Q: A loop phenylalanine stands out among the many acidic residues of this site. The target is a bacterial polymerase beta nucleotidyltransferase domain-containing protein, and the design is an 88-residue minibinder.

Target: MNTLSASKREKITTILTKVLNSEEGVTFAYLYGSFVTDNFFRDIDIFIYTSEDKDFFVYPVNVKEKLFDAVAKSGIDTFVVDSFDVRIINDDPYDIMIDILREGRLIVDKEPDIRKDYIERISDEYRVNYFILDEAYGEDR

Starting binder: MSEKETFEELKKRQKEERIAFARRKKDVMEKYMRGDVEFAFSSRGSGKSKEERLDRLLKSDNPEIRALIREYRKQKRRFEREERELRR

A model of the two together, with the target as the first chain:
Amino acid sequence: MNTLSASKREKITTILTKVLNSEEGVTFAYLYGSFVTDNFFRDIDIFIYTSEDKDFFVYPVNVKEKLFDAVAKSGIDTFVVDSFDVRIINDDPYDIMIDILREGRLIVDKEPDIRKDYIERISDEYRVNYFILDEAYGEDR
Amino acid sequence: MSEKETFEELKKRQKEERIAFARRKKDVMEKYMRGDVEFAFSSRGSGKSKEERLDRLLKSDNPEIRALIREYRKQKRRFEREERELRR
């Protein structure tokens, strides 16, 4: 379990954002999980939408290594490669993604219209299945 | 022999092993219609941790799914140990 100051977490977030913005395959990305919400965390959870024909099983491995390398190069040595949990969200189901879209931290947004369409699809699927669309979404209705 | 050269060799080997595991995970998920495995690797909105979902898969009636989770955890522990030992 890791505990890091808000200042150090923000430094890490800046590094992750820079790396992910430079990645051709990253269309938008969120941080979520205990790194964002808790005083203690084990892993940093990164959720990326890819617009390229990336292999959804190989590309996350490539990305996590780049994230690790950049953070380590900055002098932060508290992590291992697998501390960065990278997941492609293109095909993830609505029940998983609604909380990430609502409570997650958006750090990369290269194609806002693509992200808007993604959010609308997830929200529509959620409404149909759970009938809670009138509750507080963090996004436009 | 420099530690940098040894570290780069370790990173390359671990990367290849991570990719091999990722492909094995894909094959298992597709073979069993992904329902059980897909849910276990997903981030559920209820706040359940990934480790709780993986623990649930260890109770699966499917021995290939159980083996997949055990190999994942074994590989992760080995990689962390190898990285620590190299940094010493």

How should I read the results?

A: The structures and binding effects are model predictions, so experiments might show something different.

Q: Round 1 makes R18→K/R23→H/S42→Y in the binder. R18 forms a salt bridge with target D82 and lies against V61 and V81; the other two only graze the target. What is your verdict?

A: Unfavourable; predicted binding goes down. The variant cannot be placed reliably on the target, so no one mutation can be blamed. The start remains the working design.

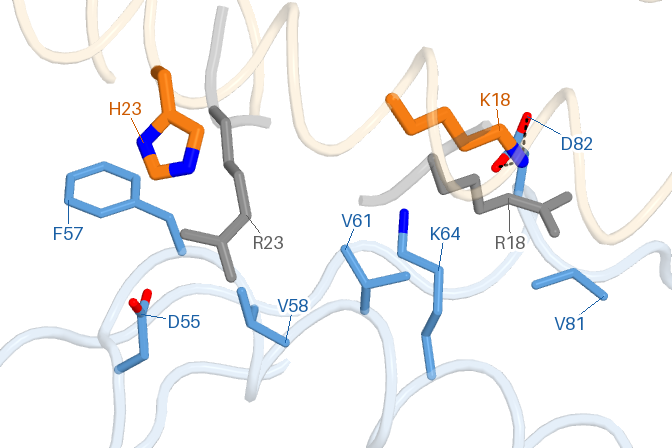
R18→K/R23→H near target V58, V61 and D82, with old side chains gray, new ones orange and target residues blue. Each close-up shows one of several predicted models, with close polar atoms joined by dashes; the text follows the consensus of the predictions, so the two can differ.

Q: Round 2 is G45→A, at a loop position with no stable target contact. Does it retain, exceed or fall short of the working design's binding?

A: It exceeds it in the prediction and is kept. A45 makes no stable contact either, though binder F7 now meets target F68. Alanine may stiffen the loop.

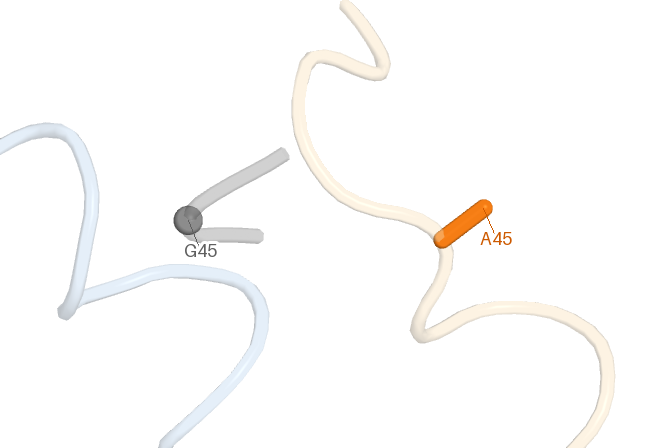
G45→A, with the old binder laid onto the new pose and no target residue close enough to draw.

Q: Round 3 is K11→R/E38→Y. K11 in helix 1 pairs with target E65 and D69, while E38 in helix 2 has no steady partner. What happens to the interaction?

A: It is predicted to tighten, and both mutations carry forward. R11 keeps the salt bridges and adds target F68 and V81. Y38 rests against target F57 and R87 and hydrogen-bonds to the I88 backbone. Nearby, binder K26 pairs with target D55. Either larger side chain could be helping by covering more surface.

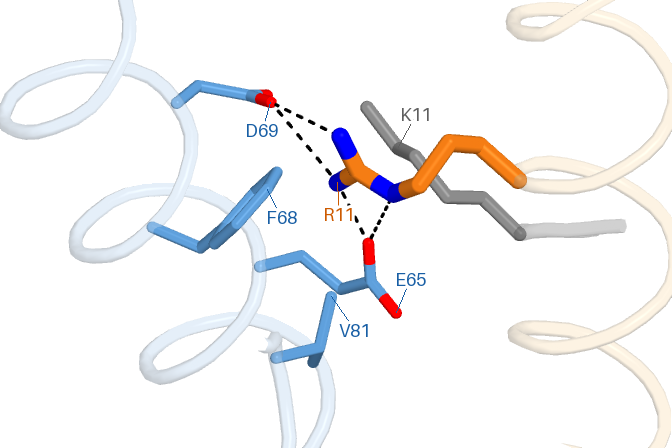
K11→R beside target E65, F68, D69 and V81.

Q: Round 4 is Y38→E/F39→Y. Y38 has those contacts, and F39 touches target D92, P93 and I96. Is binding up, down or flat?

A: Down, as modelled, so both are dropped. E38 pairs with target R87 but loses F57 and I88 and approaches the like charge of D92. Y39 keeps only I96. A salt bridge seems a poor trade for the ring, though both mutations may contribute.

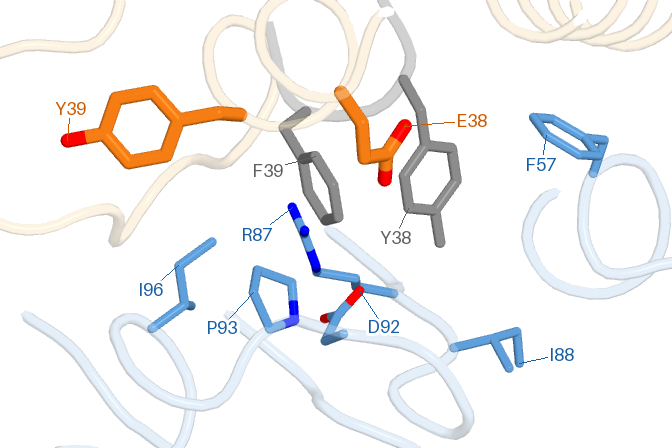
Y38→E/F39→Y among target F57, R87, D92 and I96.

Q: Round 5 is R11→A, at the arginine touching target E65, F68, D69 and V81. What is the verdict?

A: Unfavourable; computed binding falls, and R11 stays. Alanine holds none of those contacts, presumably because it lacks both reach and charge.

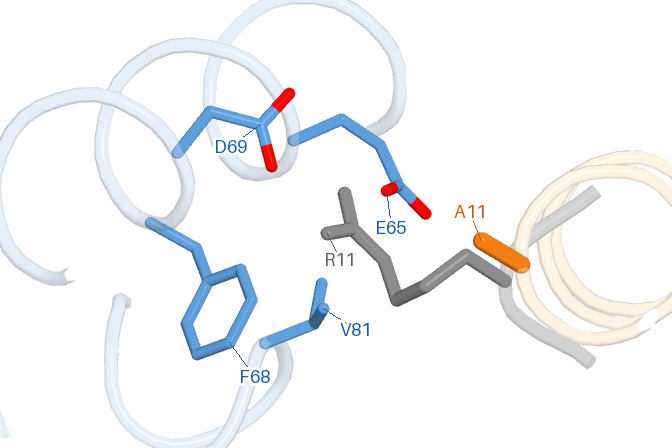
R11→A facing target E65, F68, D69 and V81.

Q: Round 6 is G35→R, at a helix 2 glycine without a steady partner. How does it compare with the working design?

A: Its predicted binding is stronger, so R35 is adopted. It hydrogen-bonds to the backbone of target D91, while binder A22 gains target V58 and the binder R44 backbone bonds to target R87. Replacing glycine may also steady the helix.

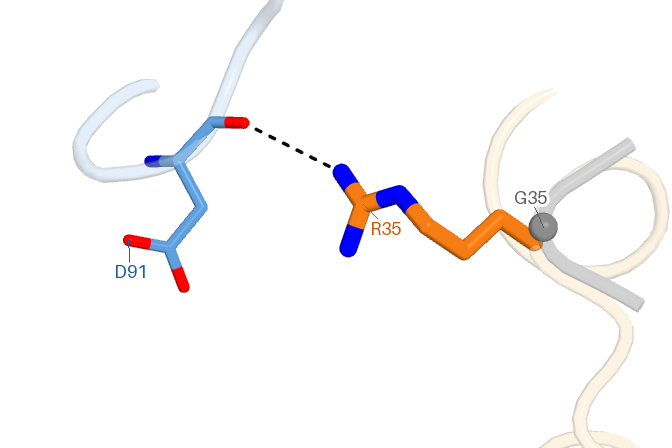
G35→R near target D91.

Q: Round 7 tries F39→Y alone. F39 now lies against target R87, D92, P93 and I96. What does that do to the interaction?

A: Nothing notable; the modelled interaction holds, and F39 stays. Tyrosine keeps those contacts and adds a hydrogen bond to target D92, which perhaps only repays the cost of taking its hydroxyl out of water.

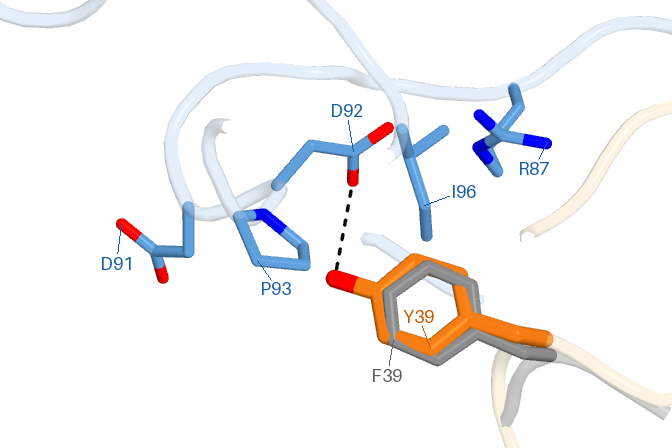
F39→Y against target R87, D92, P93 and I96.

Q: Round 8 is M29→Q/F39→Y/K76→V. M29 touches target F57, F39 occupies the same patch, and K76 in helix 4 skims target D82. Up, down or flat?

A: Down in the prediction, and nothing is kept. The binder shifts: Q29 loses F57, Y39 moves to target Y137, and binder R11 loses its E65 salt bridge. Losing methionine's nonpolar contact may contribute, but its effect is not isolated.

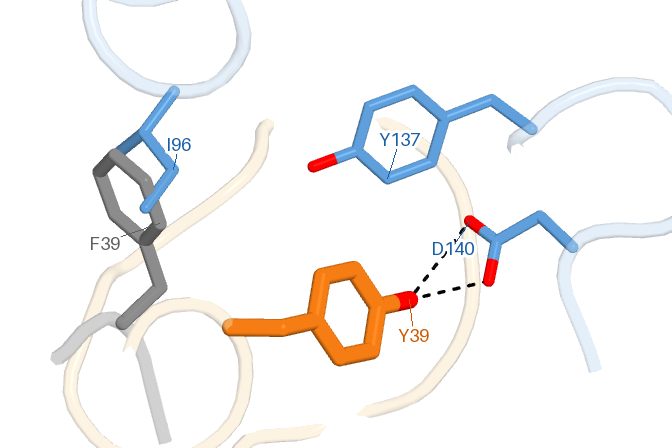
F39→Y with target I96, Y137 and D140, the old binder laid onto the new pose.

Q: Round 9 is R53→I/F79→H. R53 in helix 3 has no lasting contact, and F79 in helix 4 brushes target D82. Your verdict?

A: Unfavourable; expected binding drops, and both are discarded. Contacts at these positions are unchanged, but binder R44 loses target F47 and R87, so the effect may be indirect.

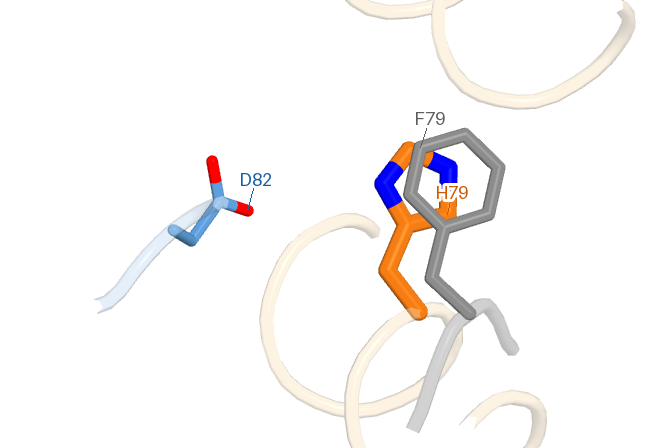
F79→H near target D82.

Q: Round 10 is V37→I/F39→Y/E83→L. V37 has no steady partner, F39 covers the patch around target D92, and E83 in helix 4 touches target V80. Does this match, exceed or fall short of the working design?

A: It exceeds it in predicted binding, and all three carry forward. L83 reaches target F68 as well as V80, Y39 hydrogen-bonds to target D92, and I37 has no steady contact. Binder R87 gains target D77, while binder R35 loses its bond. Leucine plausibly suits that nonpolar patch better than glutamate, though it is not tested alone.

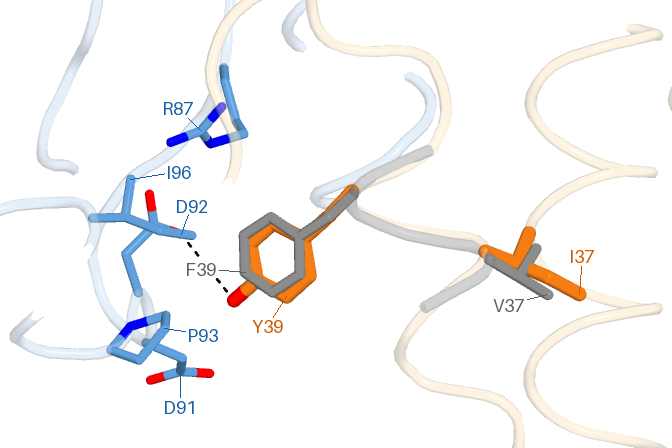
F39→Y/V37→I with target R87, D92 and I96.

Q: Round 11 is F7→Y/S42→T/R70→K. F7 grazes target F68, S42 in the loop hydrogen-bonds to target R87, and R70 has no stable contact. What becomes of the interaction?

A: It is predicted to hold, and the working design is unchanged. T42 keeps the bond, Y7 remains marginal and K70 finds no partner, as might be expected of conservative swaps.

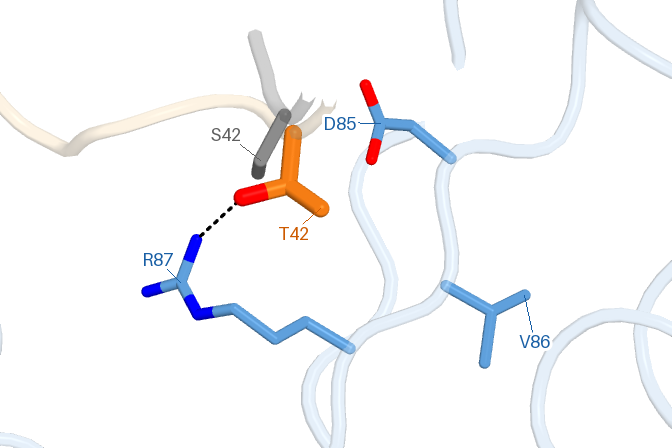
S42→T beside target D85, V86 and R87.

Q: Round 12 is K25→G/S42→T/R87→M. K25 leans on target F57, S42 bonds to target R87, and the binder's own R87 hydrogen-bonds to the backbone of target D77 and F79. Which way does binding go?

A: Far down, as computed, so none is kept. T42 keeps its bond, but G25 hardly reaches F57 and M87 loses its contacts. Binder R44 also lets go of target F47 and R87. Methionine's side chain cannot donate those hydrogen bonds and glycine may weaken helix 1; either could matter.

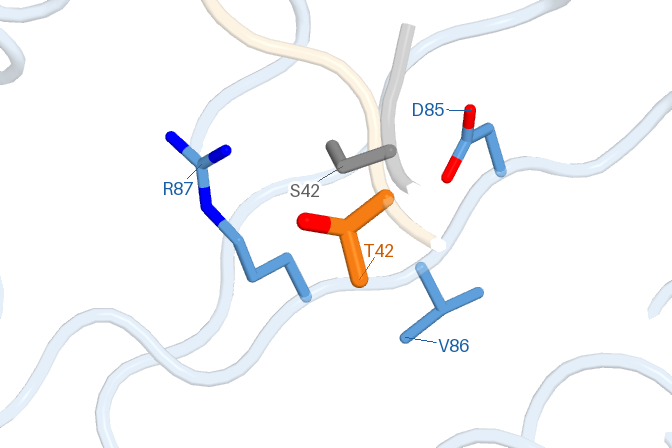
S42→T with target D85, V86 and R87.

Q: Round 13 is S42→T alone, at the serine bonded to target R87. What verdict does it get?

A: Neutral; predicted binding is flat, and S42 stays. Threonine's hydroxyl makes the same bond, which suggests that the previous loss comes from the other mutations.

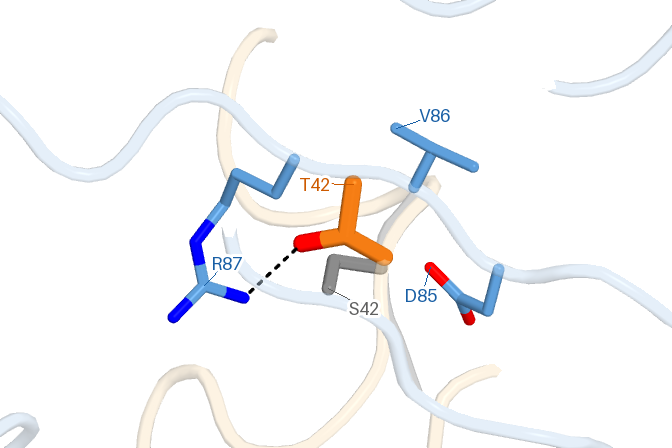
S42→T next to target D85, V86 and R87.

Q: Round 14 is R11→D/R18→G/K26→L. R11 pairs with target E65 and D69, R18 with target E65 and D82, and K26 with target D55. How does this measure against the working design?

A: It falls far short in the prediction and is dropped. No reliable bound arrangement emerges. Probably helix 1 needs positive charge to face these acids, and aspartate adds repulsion.

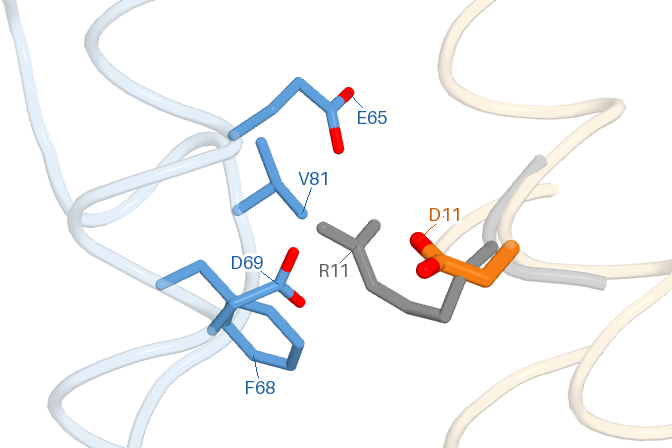
R11→D near target E65, F68 and D69, the variant laid onto the earlier design's pose.

Q: Round 15 is S46→G, at a loop serine lightly touching target D95 and I96. What does it do to the interaction?

A: Little; modelled binding holds, and S46 stays. Glycine still grazes I96, and binder S43 gains a hydrogen bond to target D43. The side chain at 46 appears to contribute little.

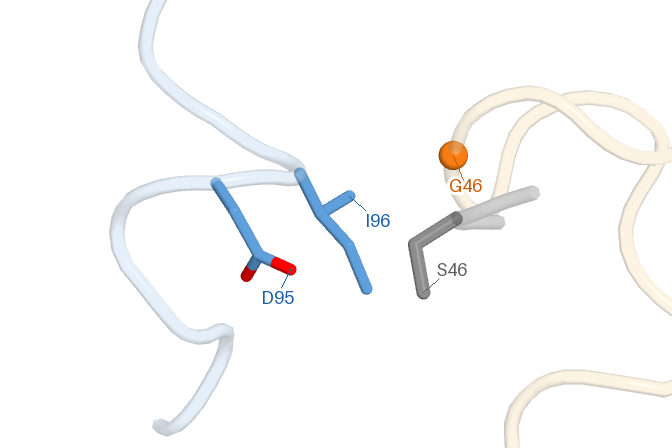
S46→G near target D95 and I96.

Q: Round 16 is F7→Y alone, where helix 1 brushes target F68. Up, down or flat?

A: Flat, by prediction, so F7 remains. Tyrosine's contact is equally faint, and binder R11 loses its bond to the target E65 backbone at no evident cost. Position 7 seems peripheral.

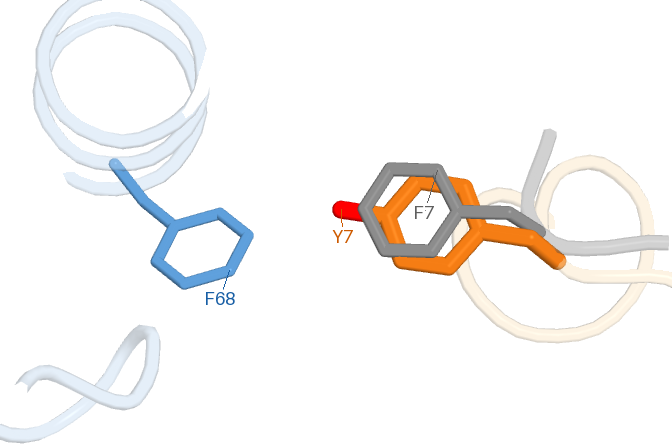
F7→Y beside target F68.

Q: Round 17 is R11→Y/R18→F/E80→I. The arginines pair with target E65, D69 and D82 between them, and E80 touches target V80. How do you judge it?

A: Strongly unfavourable; predicted binding drops steeply, and none is kept. The variant has no dependable placement. Aromatic rings might suit the nearby nonpolar residues, but probably cannot make up for the salt bridges.

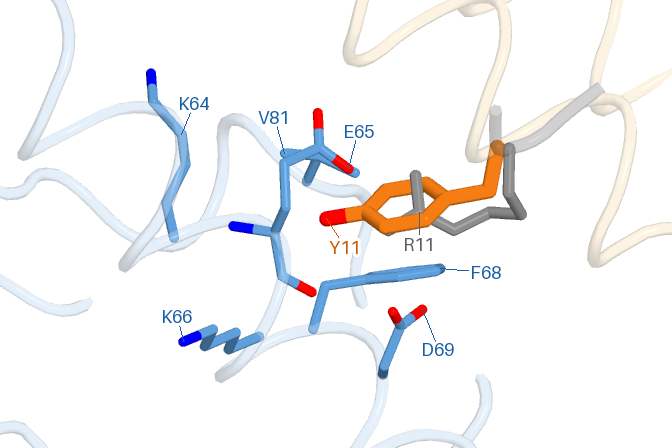
R11→Y near target E65, F68 and D69, the variant laid onto the earlier design's pose.

Q: Round 18 is R18→I/S42→T/R44→L. R18 and S42 have the contacts already described. R44 in the loop lies against target Y32 and F47, pairs with D45 and bonds through its backbone to target R87. Is binding retained, exceeded or reduced?

A: It is predicted to fall far short, and all three are dropped. I18 keeps target V61 and V81 without the salt bridges, T42 keeps its bond, and L44 touches only target I96. Nonpolar contact alone seems insufficient at one or both arginine positions.

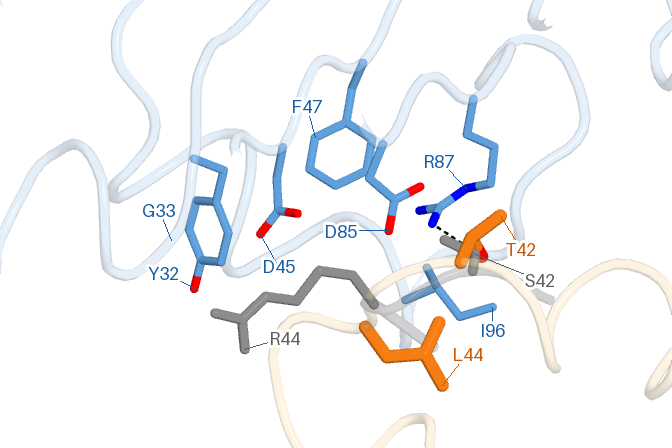
R44→L/S42→T among target Y32, D45, F47, R87 and I96.

Q: Which design is best overall?

A: The working design from round 10, carrying K11→R/G35→R/V37→I/E38→Y/F39→Y/G45→A/E83→L. It is predicted to bind far better than the start, with a confidently modelled interface.

Final binder: MSEKETFEELRKRQKEERIAFARRKKDVMEKYMRRDIYYAFSSRASGKSKEERLDRLLKSDNPEIRALIREYRKQKRRFERELRELRR

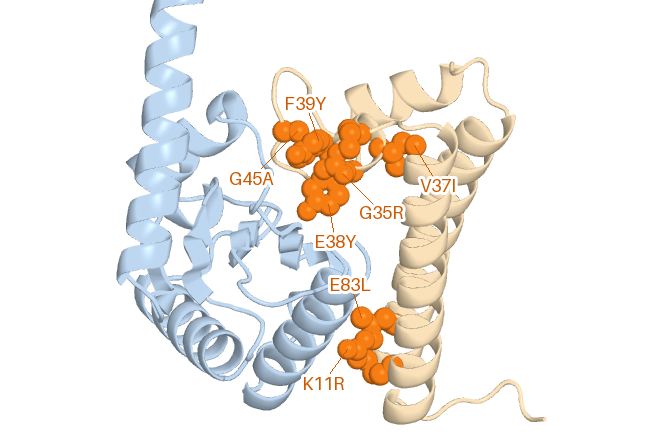
The final complex, with the target pale blue, the binder pale orange and side chains that differ from the start as orange spheres.

Q: What does this target want from a binder?

A: The predictions favour long, positive side chains on helix 1, where R11, R18 and K26 meet target D55, E65, D69 and D82 while covering nonpolar neighbours. Of these, only R11 is tested alone. Target F57, the loop phenylalanine, is surrounded by binder A22, K25, K26, M29 and Y38.

In helix 2, they favour tyrosine at 38, either phenylalanine or tyrosine at 39, and arginine over glycine at 35. In the loop, they favour a small hydroxyl at 42, arginine at 44 and alanine over glycine at 45, with S43 bonding to target D45 and D85. In helix 4, L83 covers target F68 and V80, and binder R87 reaches the target backbone, though both are judged only in combinations.

Conservative swaps at binder 7, 42 and 46 bring no predicted gain. The predictions argue against stripping charge from the interface arginines, putting an acid at 38 near target D92, or thinning the cover around target F57.